Changing a minibinder against a peptidase S9A N-terminal domain protein

The target is a peptidase S9A N-terminal domain-containing protein from Verrucomicrobiota, and the sequence may cover just one domain. The binder has 64 residues. Structures and binding effects here all come from computation, with nothing measured.

Target sequence: MNLRFLLPAIAFASIGFGPLLPSARATSNYAYQPGEYVVIVDGQSPDGHYAIAAHGEGELGDDNFHLYLMDAQTNRKIGPLEEVSETLDTGADAFYAHWSADSRQVSITYRADRHVAVMIRYRIANGRAYRLSGPTRVAGLPGR

Starting binder: NILLQLIQNGEFPEEEIDYSKVKSIDDLVDAVMKVARENALDFLVTEESVRELFEEYKDELHFQ

The target's site has two parts. One is a largely hydrophobic, mostly helical stretch from Met1 to Ile10. The other is a strand surface bearing His98, Gln105, Ser107, Met119 and Arg121, beside a loop from Thr136 to Leu141. Every change is made in the binder and judged against the baseline, the best design so far.

The first design is L4I/A40G. The binder's helical Leu4 touches target Leu6 and Ile10, while its loop residue Ala40 nestles against Trp99, Ser100, Gln105 and Val106 and makes a backbone hydrogen bond to Ser107. This form is predicted to perform far worse than the baseline. No reliable binding arrangement emerges. Glycine may loosen the loop and isoleucine may fit the helix poorly, but their effects cannot be separated.

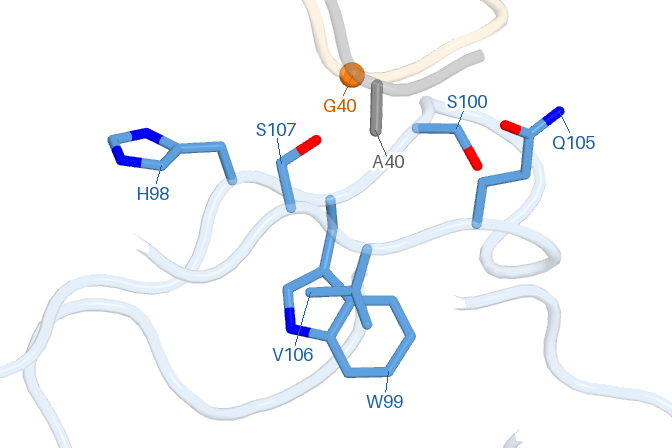
A40G beside target Trp99, Gln105 and Ser107, with the old side chain gray, the new one orange and target residues blue. These views use one predicted model apiece and draw its polar contacts as dashes; the text counts only contacts that most of the models share.

Next comes N9Q/Y57H. Binder Asn9, in the first helix, only grazes target Thr136 and Arg137, and Tyr57, in the third, rests on target Leu6 and Ala9. After these changes, the binder is predicted to hold on more tightly, and this becomes the baseline. Gln9 lies against Thr136 and hydrogen-bonds to the Arg137 backbone, while His57 keeps only Leu6. Glutamine's extra reach plausibly helps, though either change could be responsible.

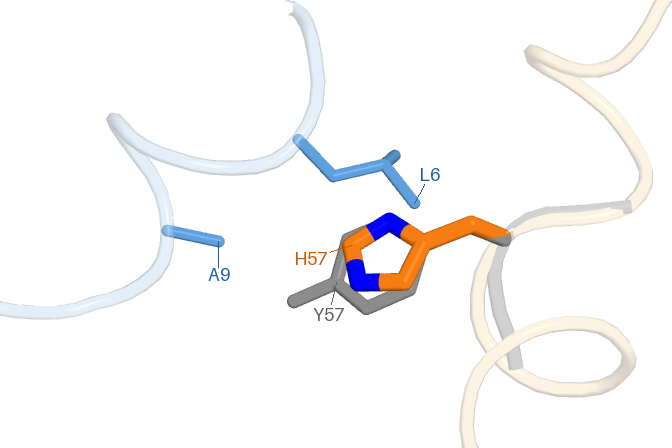
Y57H with target Leu6 and Ala9.

Q9V replaces that glutamine, with its links to target Thr136 and Arg137. Once it is made, the binder is expected to grip far more loosely. Valine only brushes Met119 and Thr136, the binder shifts, and its Glu11 loses bonds to target Arg121 and Thr136. A short nonpolar side chain cannot supply the hydrogen bond, which may help position the helix.

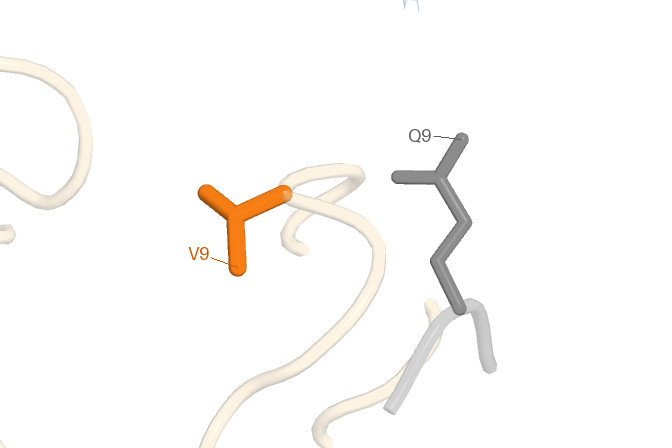
Q9V, with the old binder laid onto the new pose and no target residue near enough to draw.

F43S changes a binder loop phenylalanine that lies across target His98, Ser107, Thr109 and Met119. The variant is predicted to lose a great deal of affinity. Serine reaches only His98, and binder Ala40 loses target Trp99. A small polar group probably leaves bare the surface the ring covered.

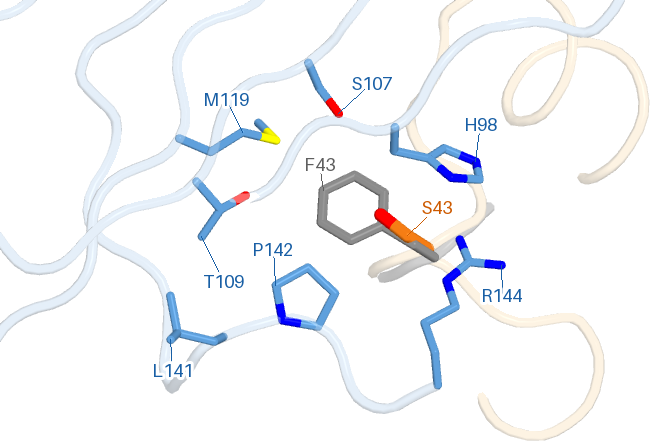
F43S with target His98, Ser107, Thr109 and Met119.

F43Q puts a longer polar side chain in place of the same ring. On the prediction, I'd call it a heavy loser for binding. Glutamine touches target His98 and Pro142 but misses Ser107, Thr109 and Met119, suggesting that length cannot replace a broad nonpolar face.

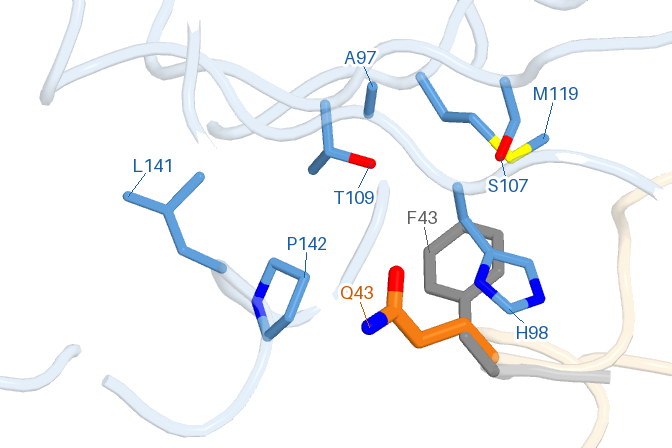
F43Q with target His98, Met119 and Pro142.

L61S alters a leucine in the binder's tail that leans on target Phe5. This form is predicted to perform worse than the baseline. Serine makes no lasting contact, so the likely cost is the loss of hydrophobic cover for Phe5.

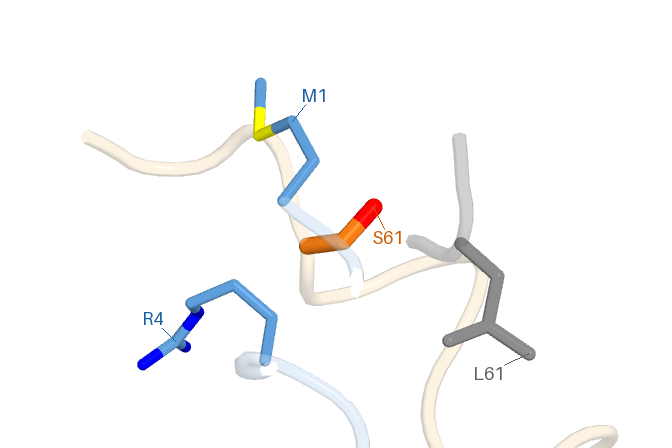
L61S near target Met1 and Arg4, with the old binder laid onto the new pose.

In L41Q/L53I, the binder's loop residue Leu41 starts against target Met119 and Arg121, and its helical Leu53 against target Leu6. After these changes, the modelled hold is far looser. Gln41 keeps only Arg121, Ile53 has no consistent partner, and binder Glu11 loses its bonds to Arg121. Either lost hydrophobic contact could account for the result.

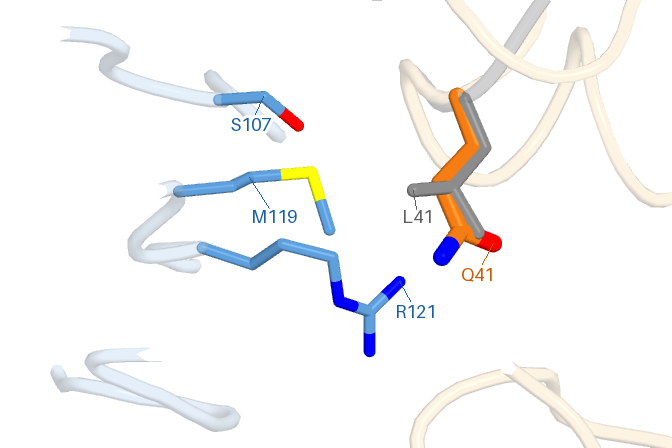
L41Q with target Ser107, Met119 and Arg121.

F43I tries a branched hydrophobic residue in place of the ring spanning target His98, Ser107, Thr109 and Met119. Once it is made, the binder is expected to grip far more loosely. Isoleucine meets His98 and Arg144 and misses the rest. As with serine and glutamine, the contact of binder Ala40 with Trp99 and the salt bridge of binder Glu11 with Arg121 also disappear. The position seems to need the ring's size and flat shape as well as its hydrophobicity.

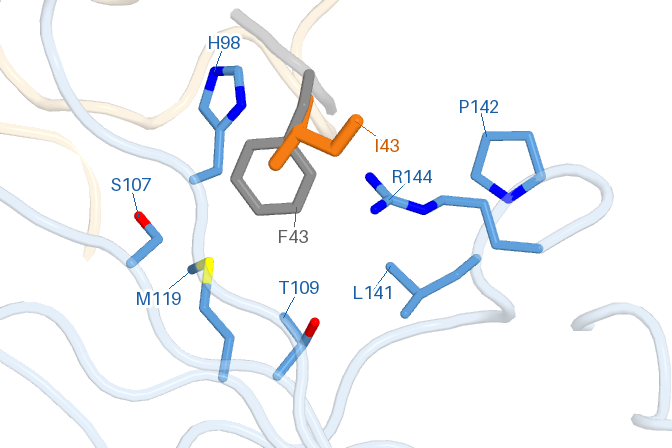
F43I with target His98, Met119 and Arg144.

E11A trims a binder loop glutamate that touches target Met119, hydrogen-bonds to Ser133 and Thr136, and holds Arg121 by both a salt bridge and a backbone hydrogen bond. The variant is predicted to gain affinity and becomes the baseline. Alanine keeps the backbone bond and the contact with Thr136, and binder Asn39 gains a hydrogen bond to Arg121. Perhaps glutamate's bonds do not repay the cost of stripping water from its charge, or its removal frees Arg121 for Asn39.

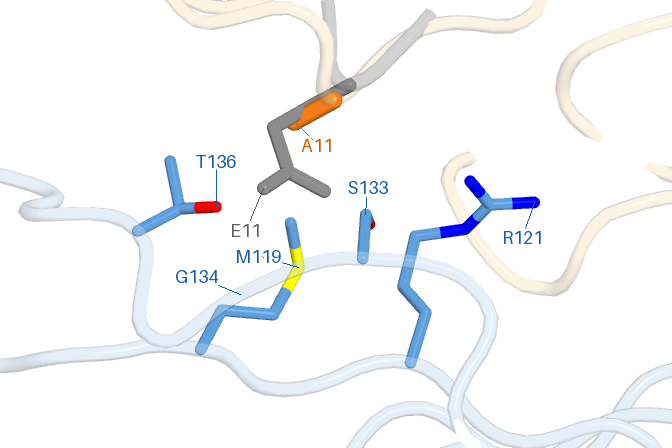
E11A with target Arg121, Ser133 and Thr136.

I7L changes a first-helix binder residue that touches target Leu3 and Arg4 and makes a backbone hydrogen bond to Arg4. I'd call it neutral for predicted binding, so the baseline stays. Leucine keeps Leu3 and the backbone bond, which probably makes it an adequate substitute.

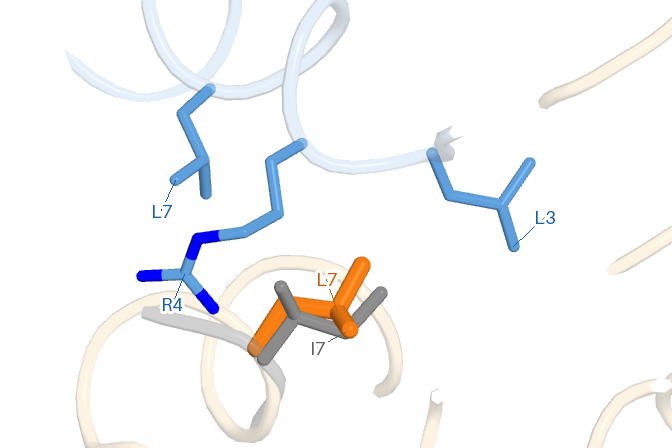
I7L with target Leu3, Arg4 and Leu7.

I7L/A11I pairs that swap beside target Leu3 and Arg4 with a change to binder Ala11, which touches Thr136 and bonds through its backbone to Arg121. This form is predicted to perform worse than the baseline. Binder Leu7 keeps only its backbone bond, Ile11 keeps only Thr136, and Gln9 loses target Thr136 and Arg137. Since I7L alone is neutral, the branched bulk at position 11 is the likelier cause.

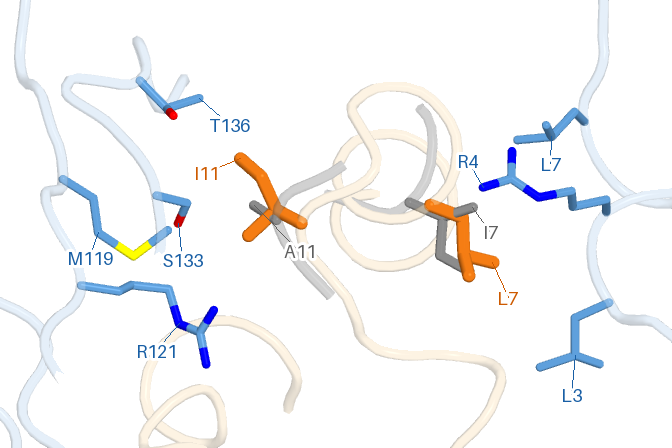
I7L/A11I with target Leu3, Arg4, Arg121 and Thr136.

I7L/S24N combines the same swap with a change at binder Ser24, a loop residue with no regular target contact. After both, the binder is predicted to hold on about as tightly, and neither is kept. Leu7 behaves as it does alone, and Asn24 stays off the interface, which probably explains the indifference.

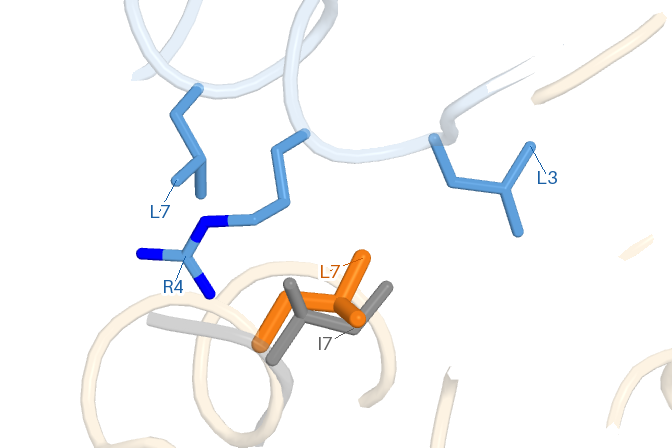
I7L with target Leu3, Arg4 and Leu7.

L6Y/F54W enlarges two helical binder residues: Leu6, which skims target Met119, Thr136 and Val138, and Phe54, which touches target Leu3. Once both are made, the expected grip is far looser. Tyr6 meets Val138, Trp54 has no stable partner, and binder Ile7 lets go of target Arg4. Added bulk may displace the first helix, but this design cannot show which change matters.

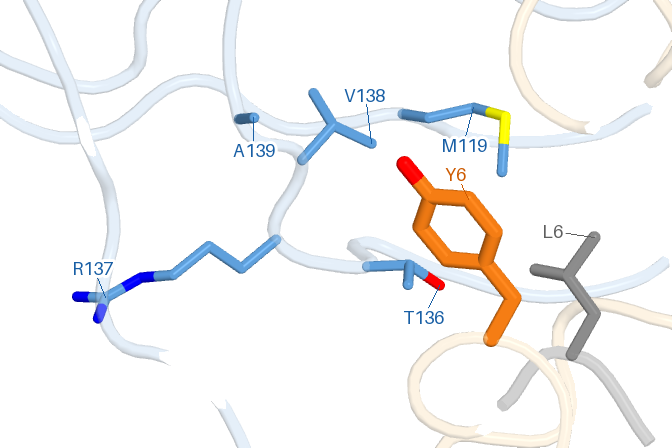
L6Y with target Met119, Thr136 and Val138.

N39R replaces the binder's second-helix asparagine, which sits against target Gln105 and hydrogen-bonds to it and to Arg121. The variant is predicted to lose much of its affinity. The complex has no dependable modelled arrangement, plausibly because a long, positive side chain clashes with Arg121 in both size and charge.

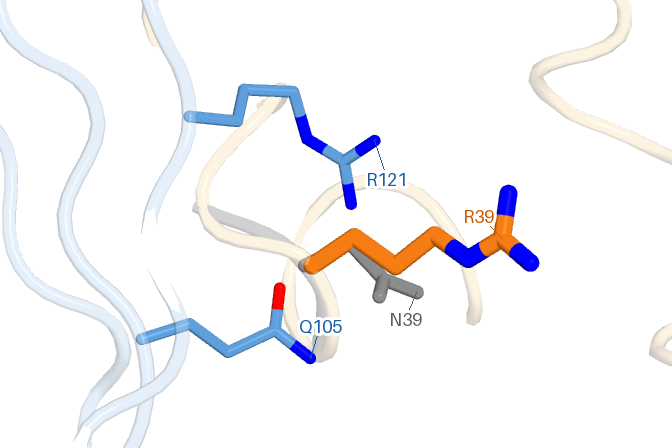
N39R near target Gln105 and Arg121, with the variant laid onto the earlier design's pose.

F54W now appears alone, enlarging the binder ring that touches target Leu3. I'd call it neutral for predicted binding, and it is not kept. Trp54 makes no persistent contact and binder Ile7 loses target Leu3 and its bond to Arg4, so the contacts do not explain the tolerance. The result does point to L6Y, alone or in combination, as the trouble in L6Y/F54W.

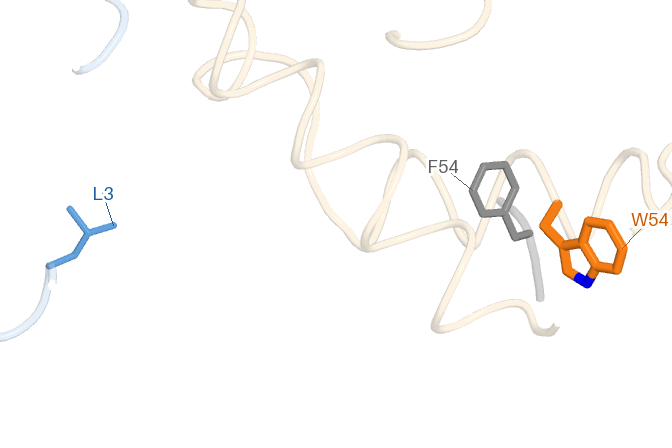
F54W with target Leu3.

N39Y places an aromatic ring where binder Asn39 bridges target Gln105 and Arg121. This form is predicted to perform far worse than the baseline. Tyrosine still touches Gln105 but hydrogen-bonds to neither. Together with the arginine result, this suggests that the spot suits a compact amide.

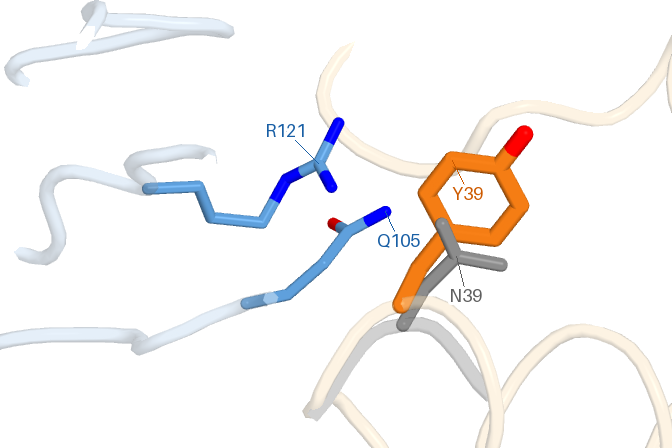
N39Y with target Gln105 and Arg121.

The best design overall carries N9Q/E11A/Y57H. It is predicted to bind far better than the start, and its interface is modelled with confidence.

Final binder: NILLQLIQQGAFPEEEIDYSKVKSIDDLVDAVMKVARENALDFLVTEESVRELFEEHKDELHFQ

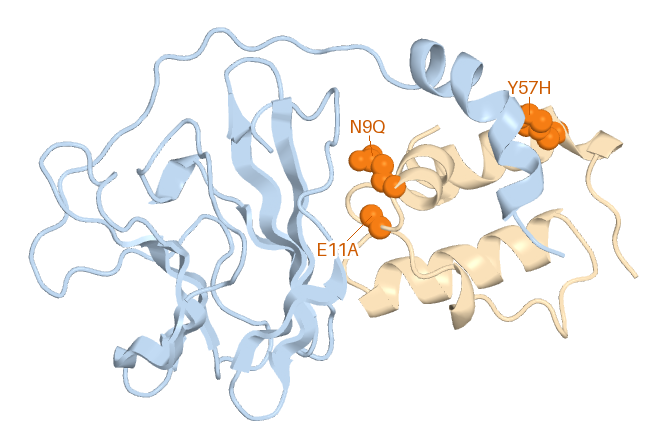
The final complex, with the target pale blue, the binder pale orange and side chains that differ from the start as orange spheres.

On the target's strands and adjoining loop, the predictions favor a flat aromatic ring at binder position 43, a compact amide at 39, a glutamine at 9 that reaches the Arg137 backbone, and a small residue at 11. Along the target's N-terminal stretch they favor hydrophobic cover, most clearly from binder Leu61, with some freedom at positions 7 and 54. Binder Leu4, Ala40, Leu41 and Leu53 look worth keeping, though they are tested only in pairs. The predictions argue against losing the ring at 43, placing valine at 9 or serine at 61, and adding bulk at 39 or, probably, at 6 and 11.